A tyrosine near the start of the target chain offers a binder both an aromatic face and a hydroxyl group, in a site that mixes hydrophobic and acidic side chains. The target is a NIPSNAP domain-containing protein from Pseudoalteromonas, possibly a single domain of it, and the binder is an 82-residue minibinder.

Target sequence: MASYIHSIMKKLSKVQEKQQALVLTIADKLEEQARAEIPGMVQCWFDVEYHLFPGSLILFFQFENEQALEAAKPDLLKWQKRLSAAMLKKGVILKDMRKHLTFTLLGPED

Starting binder: MKTKEELLEEMEKEYKNSKSKLSEEMKKQIEAVIKILKERPEKFSDEKFEIIIELLKNAVNEKEGKFYLRAAIALTAKELRQ

Predicted structure:
Amino acid sequence: MASYIHSIMKKLSKVQEKQQALVLTIADKLEEQARAEIPGMVQCWFDVEYHLFPGSLILFFQFENEQALEAAKPDLLKWQKRLSAAMLKKGVILKDMRKHLTFTLLGPED
Amino acid sequence: MKTKEELLEEMEKEYKNSKSKLSEEMKKQIEAVIKILKERPEKFSDEKFEIIIELLKNAVNEKEGKFYLRAAIALTAKELRQ
């Protein structure tokens, strides 16, 4: 079950509030870039358990249909690298960048 | 604990005060969620109603508000399916 709603809930510790602010900033930047570069990319959402941050973080690029998603798949690693680089600039190391960003047809309500 | 009516009144006041600085897309989405909460309050527990209102308040007040709105929309849609 996606926990996007729980990930963005306001009752976070001070450390977790900073982690969320970092995630929102990076997600906004990547979404802006992806919507400009990838036909059919709709929006970014994410799942995270902040007590397991950053290992639990997964960013989702939501696509409008399967055709658009399949066309974008050859560039998946590029976006995983961009996420990893953005996190590193904020002092956060993702040990396996491939685990933290994926493409989906699902919205955050799924 | 505030009633659903009190929560809606607070949200509408905050929306009115912030409306001029919001994108057209955000305005349409916020108004759609508010309309659903007004028309179908019985679909939402008091707890879920309060959470949706809080997310809408953050959507109009916080940096990166679109992510709070996205969560409000997602929760609203999930509750309507049940």

All structures and binding outcomes here come from computation, not experiment. The binder meets the target, including that tyrosine, Tyr4, mainly through its fourth helix. Each variant mutates the binder and is compared with the reference, the best design so far.

What does Arg70Val do in helix 4?

Prediction: A large loss. Arginine packs against target Tyr4 and Gln43, forms a salt bridge with Glu31, and hydrogen-bonds to Gln43 and the Cys44 backbone. With valine, the complex cannot be modelled reliably, plausibly because this short, nonpolar side chain cannot serve those polar partners.

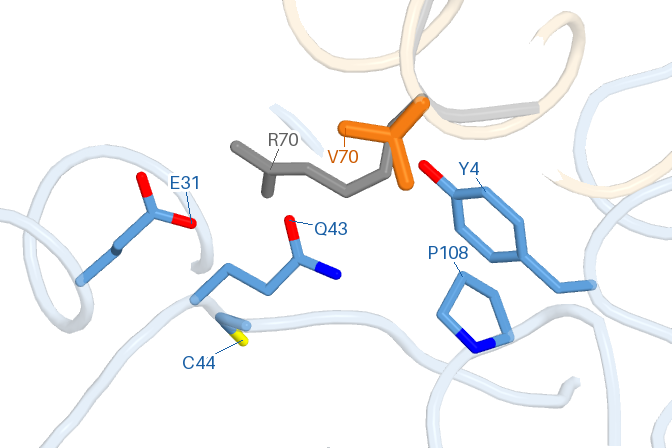
Arg70Val overlaid on the reference pose near target Tyr4, Glu31 and Gln43, with the old side chain gray, the new one orange and target residues blue. Dashes in these pictures mark polar contacts in a single prediction; a bond that most other predictions lack is treated as absent in the text.

How does Ala77Lys, farther along that helix, fare?

Prediction: A gain, making this the reference. Alanine has no consistent partner, whereas lysine reaches target Glu109. The contact is packing rather than a salt bridge, though positive charge may suit this acidic loop.

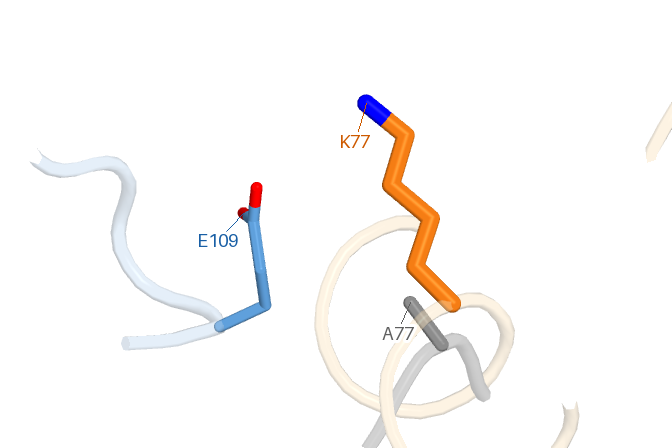
Ala77Lys beside target Glu109.

What follows from Arg70Lys?

Prediction: Little change, and the reference stays. Lysine keeps the target Tyr4 packing, Glu31 salt bridge and Gln43 hydrogen bond, but gives up Gln43 packing and the Cys44 bond. A long, positive side chain seems sufficient.

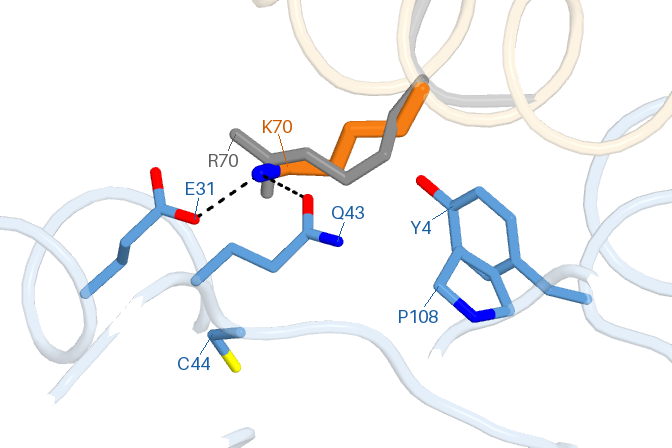
Arg70Lys with target Tyr4, Glu31, Gln43 and Cys44.

Does Glu25Asp in helix 2 matter?

Prediction: Essentially no difference. Glutamate only grazes target Arg35, and the shorter aspartate makes no lasting contact, so there is probably little to lose.

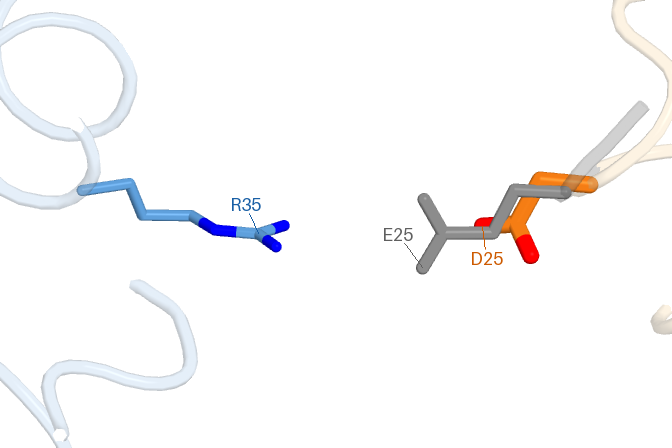
Glu25Asp near target Arg35.

What about Lys66Asn with Ala74Met, both in helix 4?

Prediction: The pair brings a large loss, with no dependable binding arrangement. Asparagine cannot replace lysine's salt bridges to target Asp28 and Glu31, and methionine may crowd alanine's place against Ile5, Pro108 and Glu109. Either or both could be responsible.

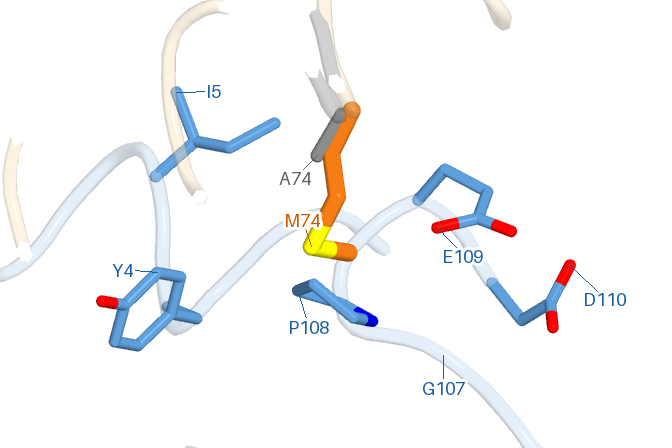
Ala74Met overlaid on the reference pose near target Ile5, Pro108 and Glu109.

How do Ile51Leu in helix 3 and Ala71Leu in helix 4 perform together?

Prediction: A large loss, leaving the binder's placement uncertain. In the reference, binder Ile51 touches target Met9, and binder Ala71 lies against target Tyr4. Crowding at position 71 is plausible, but neither mutation is tested alone.

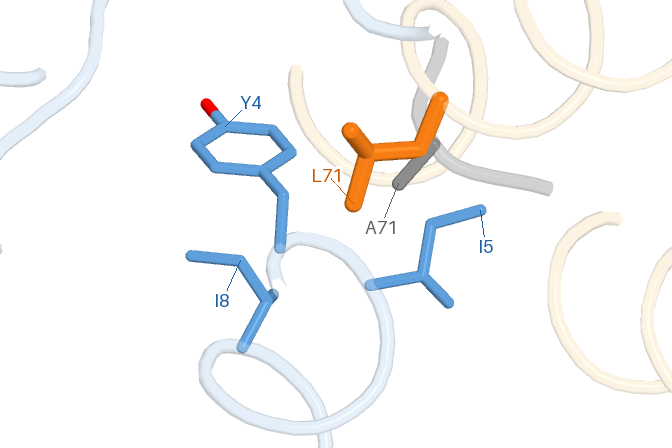
Ala71Leu among target Tyr4, Ile5 and Ile8.

What happens with Glu64His, in the loop before helix 4?

Prediction: This variant gains and becomes the reference. Glutamate packs against target Leu24 and Asp28, putting two negative charges close together. Histidine keeps that packing, adds Thr25, and hydrogen-bonds to Thr25 and Asp28. Relief of charge repulsion likely contributes.

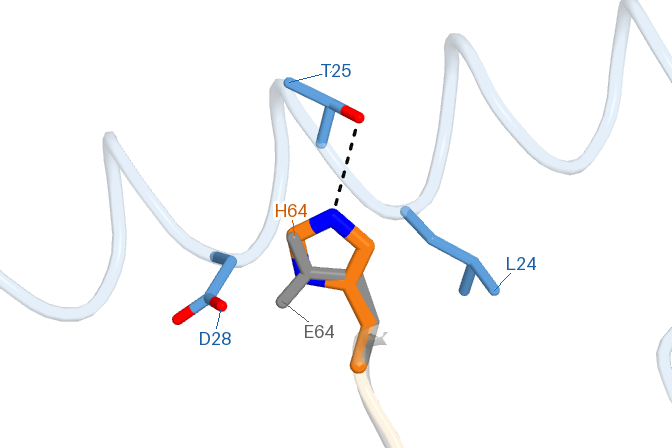
Glu64His with target Leu24, Thr25 and Asp28.

And Ala74His in helix 4?

Prediction: The loss is large. Histidine hydrogen-bonds to target Gln43 and still touches Pro108 and Glu109, but no longer Ile5. Binder Arg70 also loses target Tyr4, and binder Lys77 loses target Glu109, suggesting that the ring disturbs a close fit.

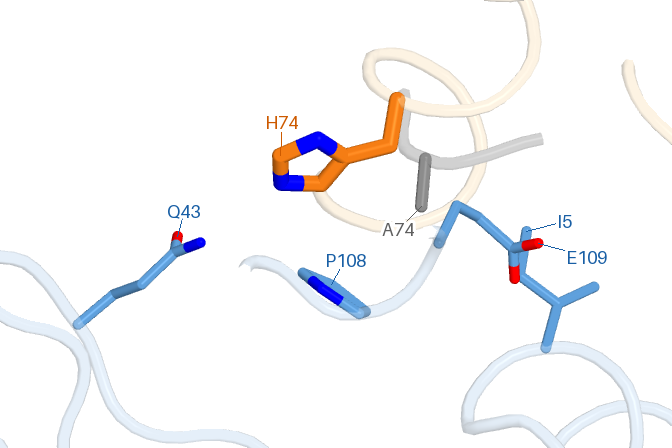
Ala74His with target Ile5, Gln43, Pro108 and Glu109.

What comes of Glu25Leu in helix 2 plus Leu55Tyr in helix 3?

Prediction: Neither gain nor loss. Leucine at 25 drops the marginal contact with target Arg35. Tyrosine at 55 keeps the packing on target Met9, adds Ile5 and Ile8, and hydrogen-bonds to the Ile5 backbone. The contacts do not explain why the pair gains nothing.

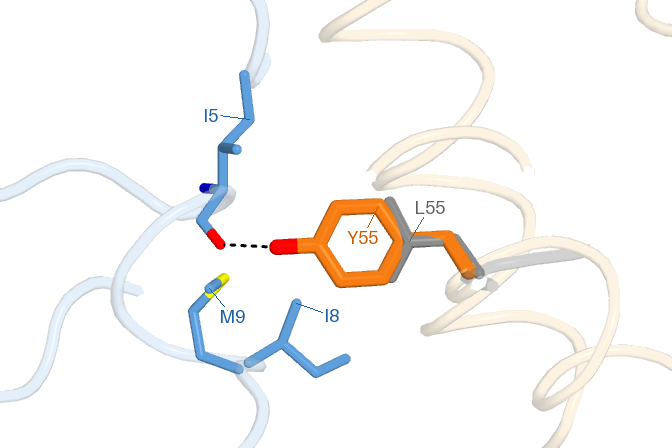
Leu55Tyr beside target Ile5, Ile8 and Met9.

How does His64Phe compare in the loop?

Prediction: About level, so histidine stays. Phenylalanine packs against target Leu24, Thr25 and Asp28 without histidine's hydrogen bonds. Those bonds therefore look dispensable; a ring without negative charge may be what counts.

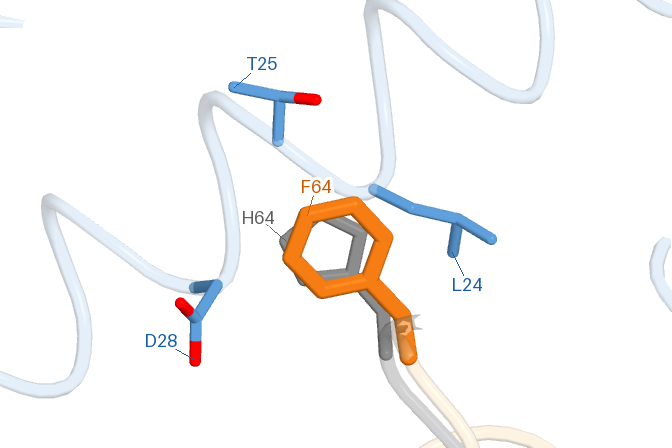
His64Phe with target Leu24, Thr25 and Asp28.

What is the effect of Lys66Arg with Ala71His in helix 4?

Prediction: Together they cause a large loss. Arginine preserves the salt bridges to target Asp28 and Glu31, though not the Asp28 packing. Histidine hydrogen-bonds to target Tyr4 and reaches Ile5 and Ile8, but binder Phe67 and Arg70 lose their Tyr4 contacts. Bulk at 71 is again a suspect, though not isolated.

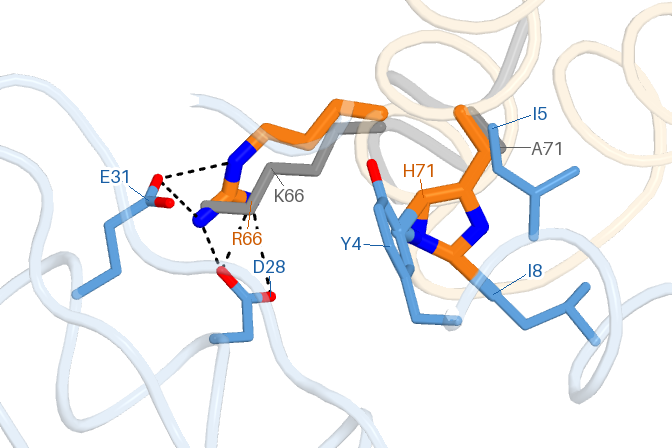
Ala71His and Lys66Arg with target Tyr4, Ile5, Ile8, Asp28 and Glu31.

Where do Leu55Val in helix 3 and Lys77Ala in helix 4 lead?

Prediction: To a loss. Valine still touches target Met9, while alanine gives up Glu109. Undoing the earlier gain at 77 is a likely cause, although valine may contribute.

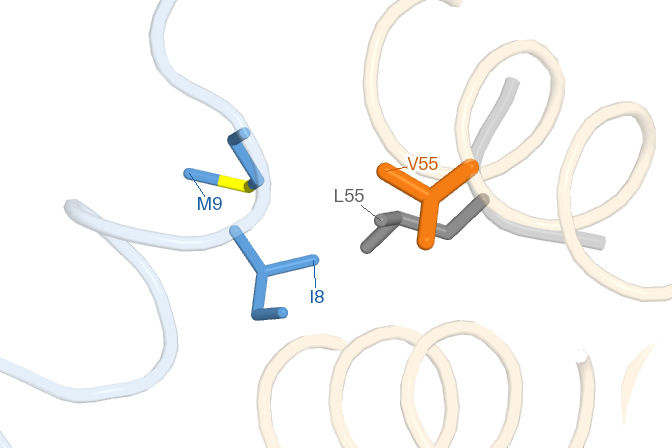
Leu55Val beside target Ile8 and Met9.

What does Phe67Ile do in helix 4?

Prediction: It produces a large loss, and no trustworthy complex emerges. Phenylalanine packs against target Tyr4, Leu24, Ala27 and Asp28, and its backbone hydrogen-bonds to Tyr4. Isoleucine is also hydrophobic, but branching next to the backbone may fit this spot, or the helix, poorly.

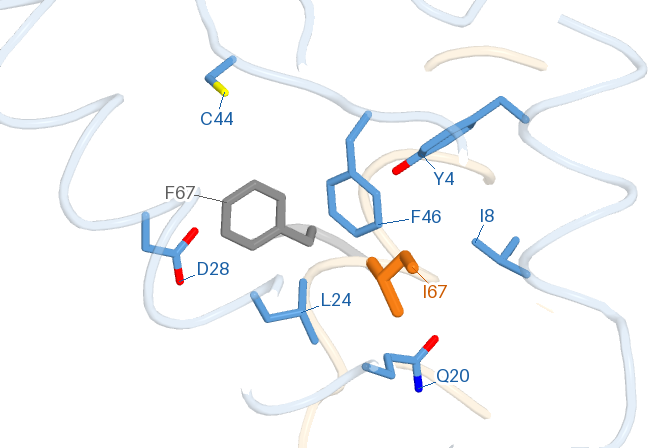
Phe67Ile with target Tyr4, Leu24, Asp28 and Phe46.

What about Leu55Tyr in helix 3 with Phe67Leu in helix 4?

Prediction: No appreciable change. Leucine at 67 retains target Leu24, Ala27 and Asp28 but loses Tyr4. The binder shifts, and its Tyr55 leaves target Met9 for Gln20 and Tyr50, hydrogen-bonding to the latter. Position 67 apparently need not be aromatic, although the new contacts may be compensating.

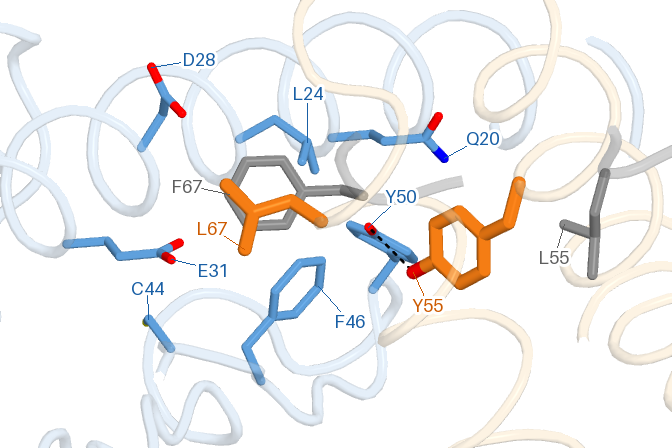
Phe67Leu and Leu55Tyr with target Gln20, Leu24, Asp28 and Tyr50.

How does Ala74Tyr fare in helix 4?

Prediction: A large loss results. Like histidine, tyrosine trades target Ile5 packing for a hydrogen bond to Gln43. Binder Lys77 loses target Glu109, and binder Arg81 loses its salt bridge to target Asp110. Every larger residue tried at 74 accompanies a loss, suggesting limited room.

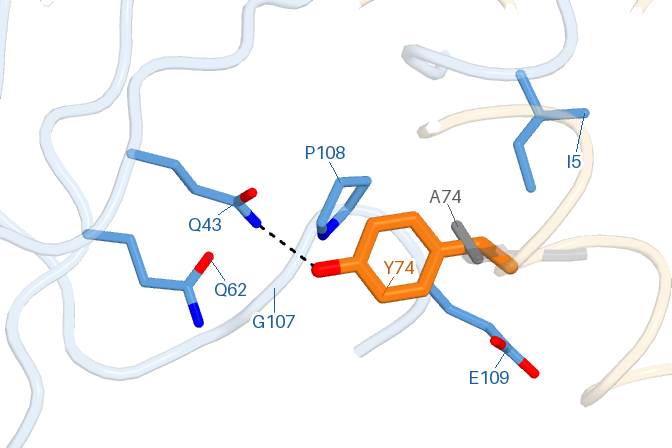
Ala74Tyr with target Ile5, Gln43, Pro108 and Glu109.

What happens when Tyr68Trp joins Arg70Lys in helix 4?

Prediction: A gain, and both mutations enter the reference. Tryptophan keeps tyrosine's packing on target Ile8 and Leu24 and adds Gln20. Lysine again holds target Tyr4, Glu31 and Gln43 without Cys44, while binder Phe67 trades packing on target Tyr4 for Phe46. Since Arg70Lys alone was neutral in an earlier reference, the broader ring is the likelier contributor.

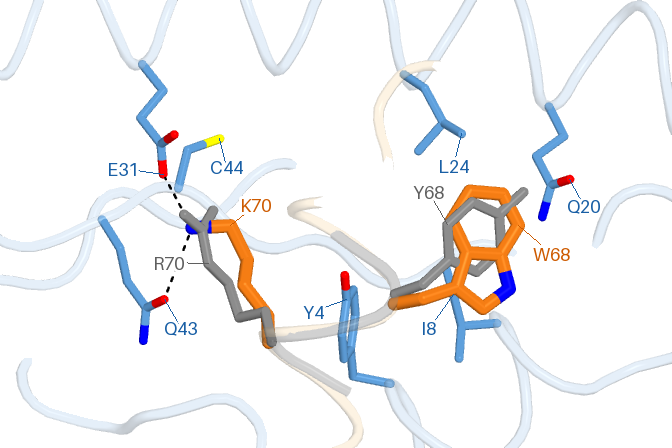
Arg70Lys and Tyr68Trp with target Tyr4, Ile8, Gln20, Leu24, Glu31 and Gln43.

What does Ile51Pro do in helix 3?

Prediction: Much the same result, so isoleucine stays. Proline keeps the contact with target Met9, and binder Ala71 and Lys78 pick up target Ile8 and Glu109, respectively. Proline often disrupts helices, but seems tolerated here.

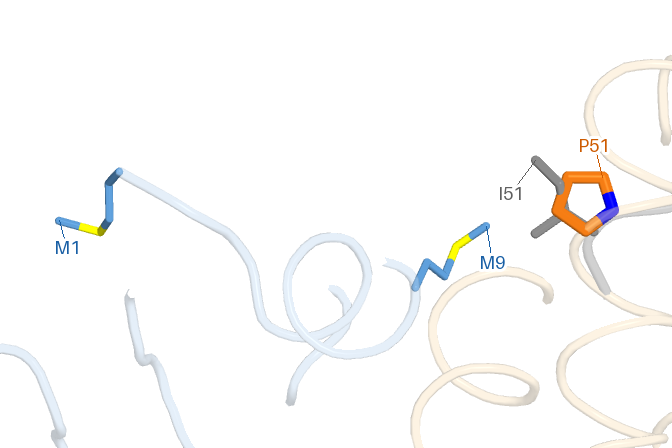
Ile51Pro near target Met1 and Met9.

The best design carries Glu64His, Tyr68Trp, Arg70Lys and Ala77Lys. It shows a large predicted gain over the start, with a confidently modelled interface. In this model, binder Glu25 forms a salt bridge with target Arg35, while binder Lys77 shows no steady contact, leaving the reason for its benefit uncertain.

Final binder: MKTKEELLEEMEKEYKNSKSKLSEEMKKQIEAVIKILKERPEKFSDEKFEIIIELLKNAVNEKHGKFWLKAAIALTKKELRQ

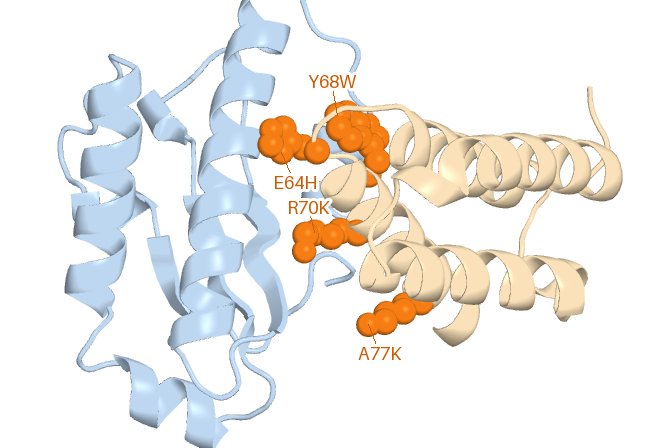
The final complex, with the target pale blue, the binder pale orange and side chains that differ from the start as orange spheres.

For this target, the predictions favor an interface carried by helix 4 and the loop before it. Binder positions 67 and 68 suit large hydrophobic side chains, preferably phenylalanine and tryptophan, around target Leu24 and Ile8. Position 70 needs a long, positive residue facing target Glu31 and Gln43. The best design also keeps positive residues at 66, facing target Asp28 and Glu31, and at 77 and 81, near the acidic Glu109 and Asp110. An uncharged ring suits position 64.

The predictions also favor alanine at 74 and, less certainly, at 71, where the helix lies close to target Ile5 and Tyr4. Binder positions 25, 51 and 55 appear more forgiving. The choices to avoid are negative charge beside target Asp28, valine at 70, isoleucine at 67, and bulk at 71 or 74, even when it adds a hydrogen bond.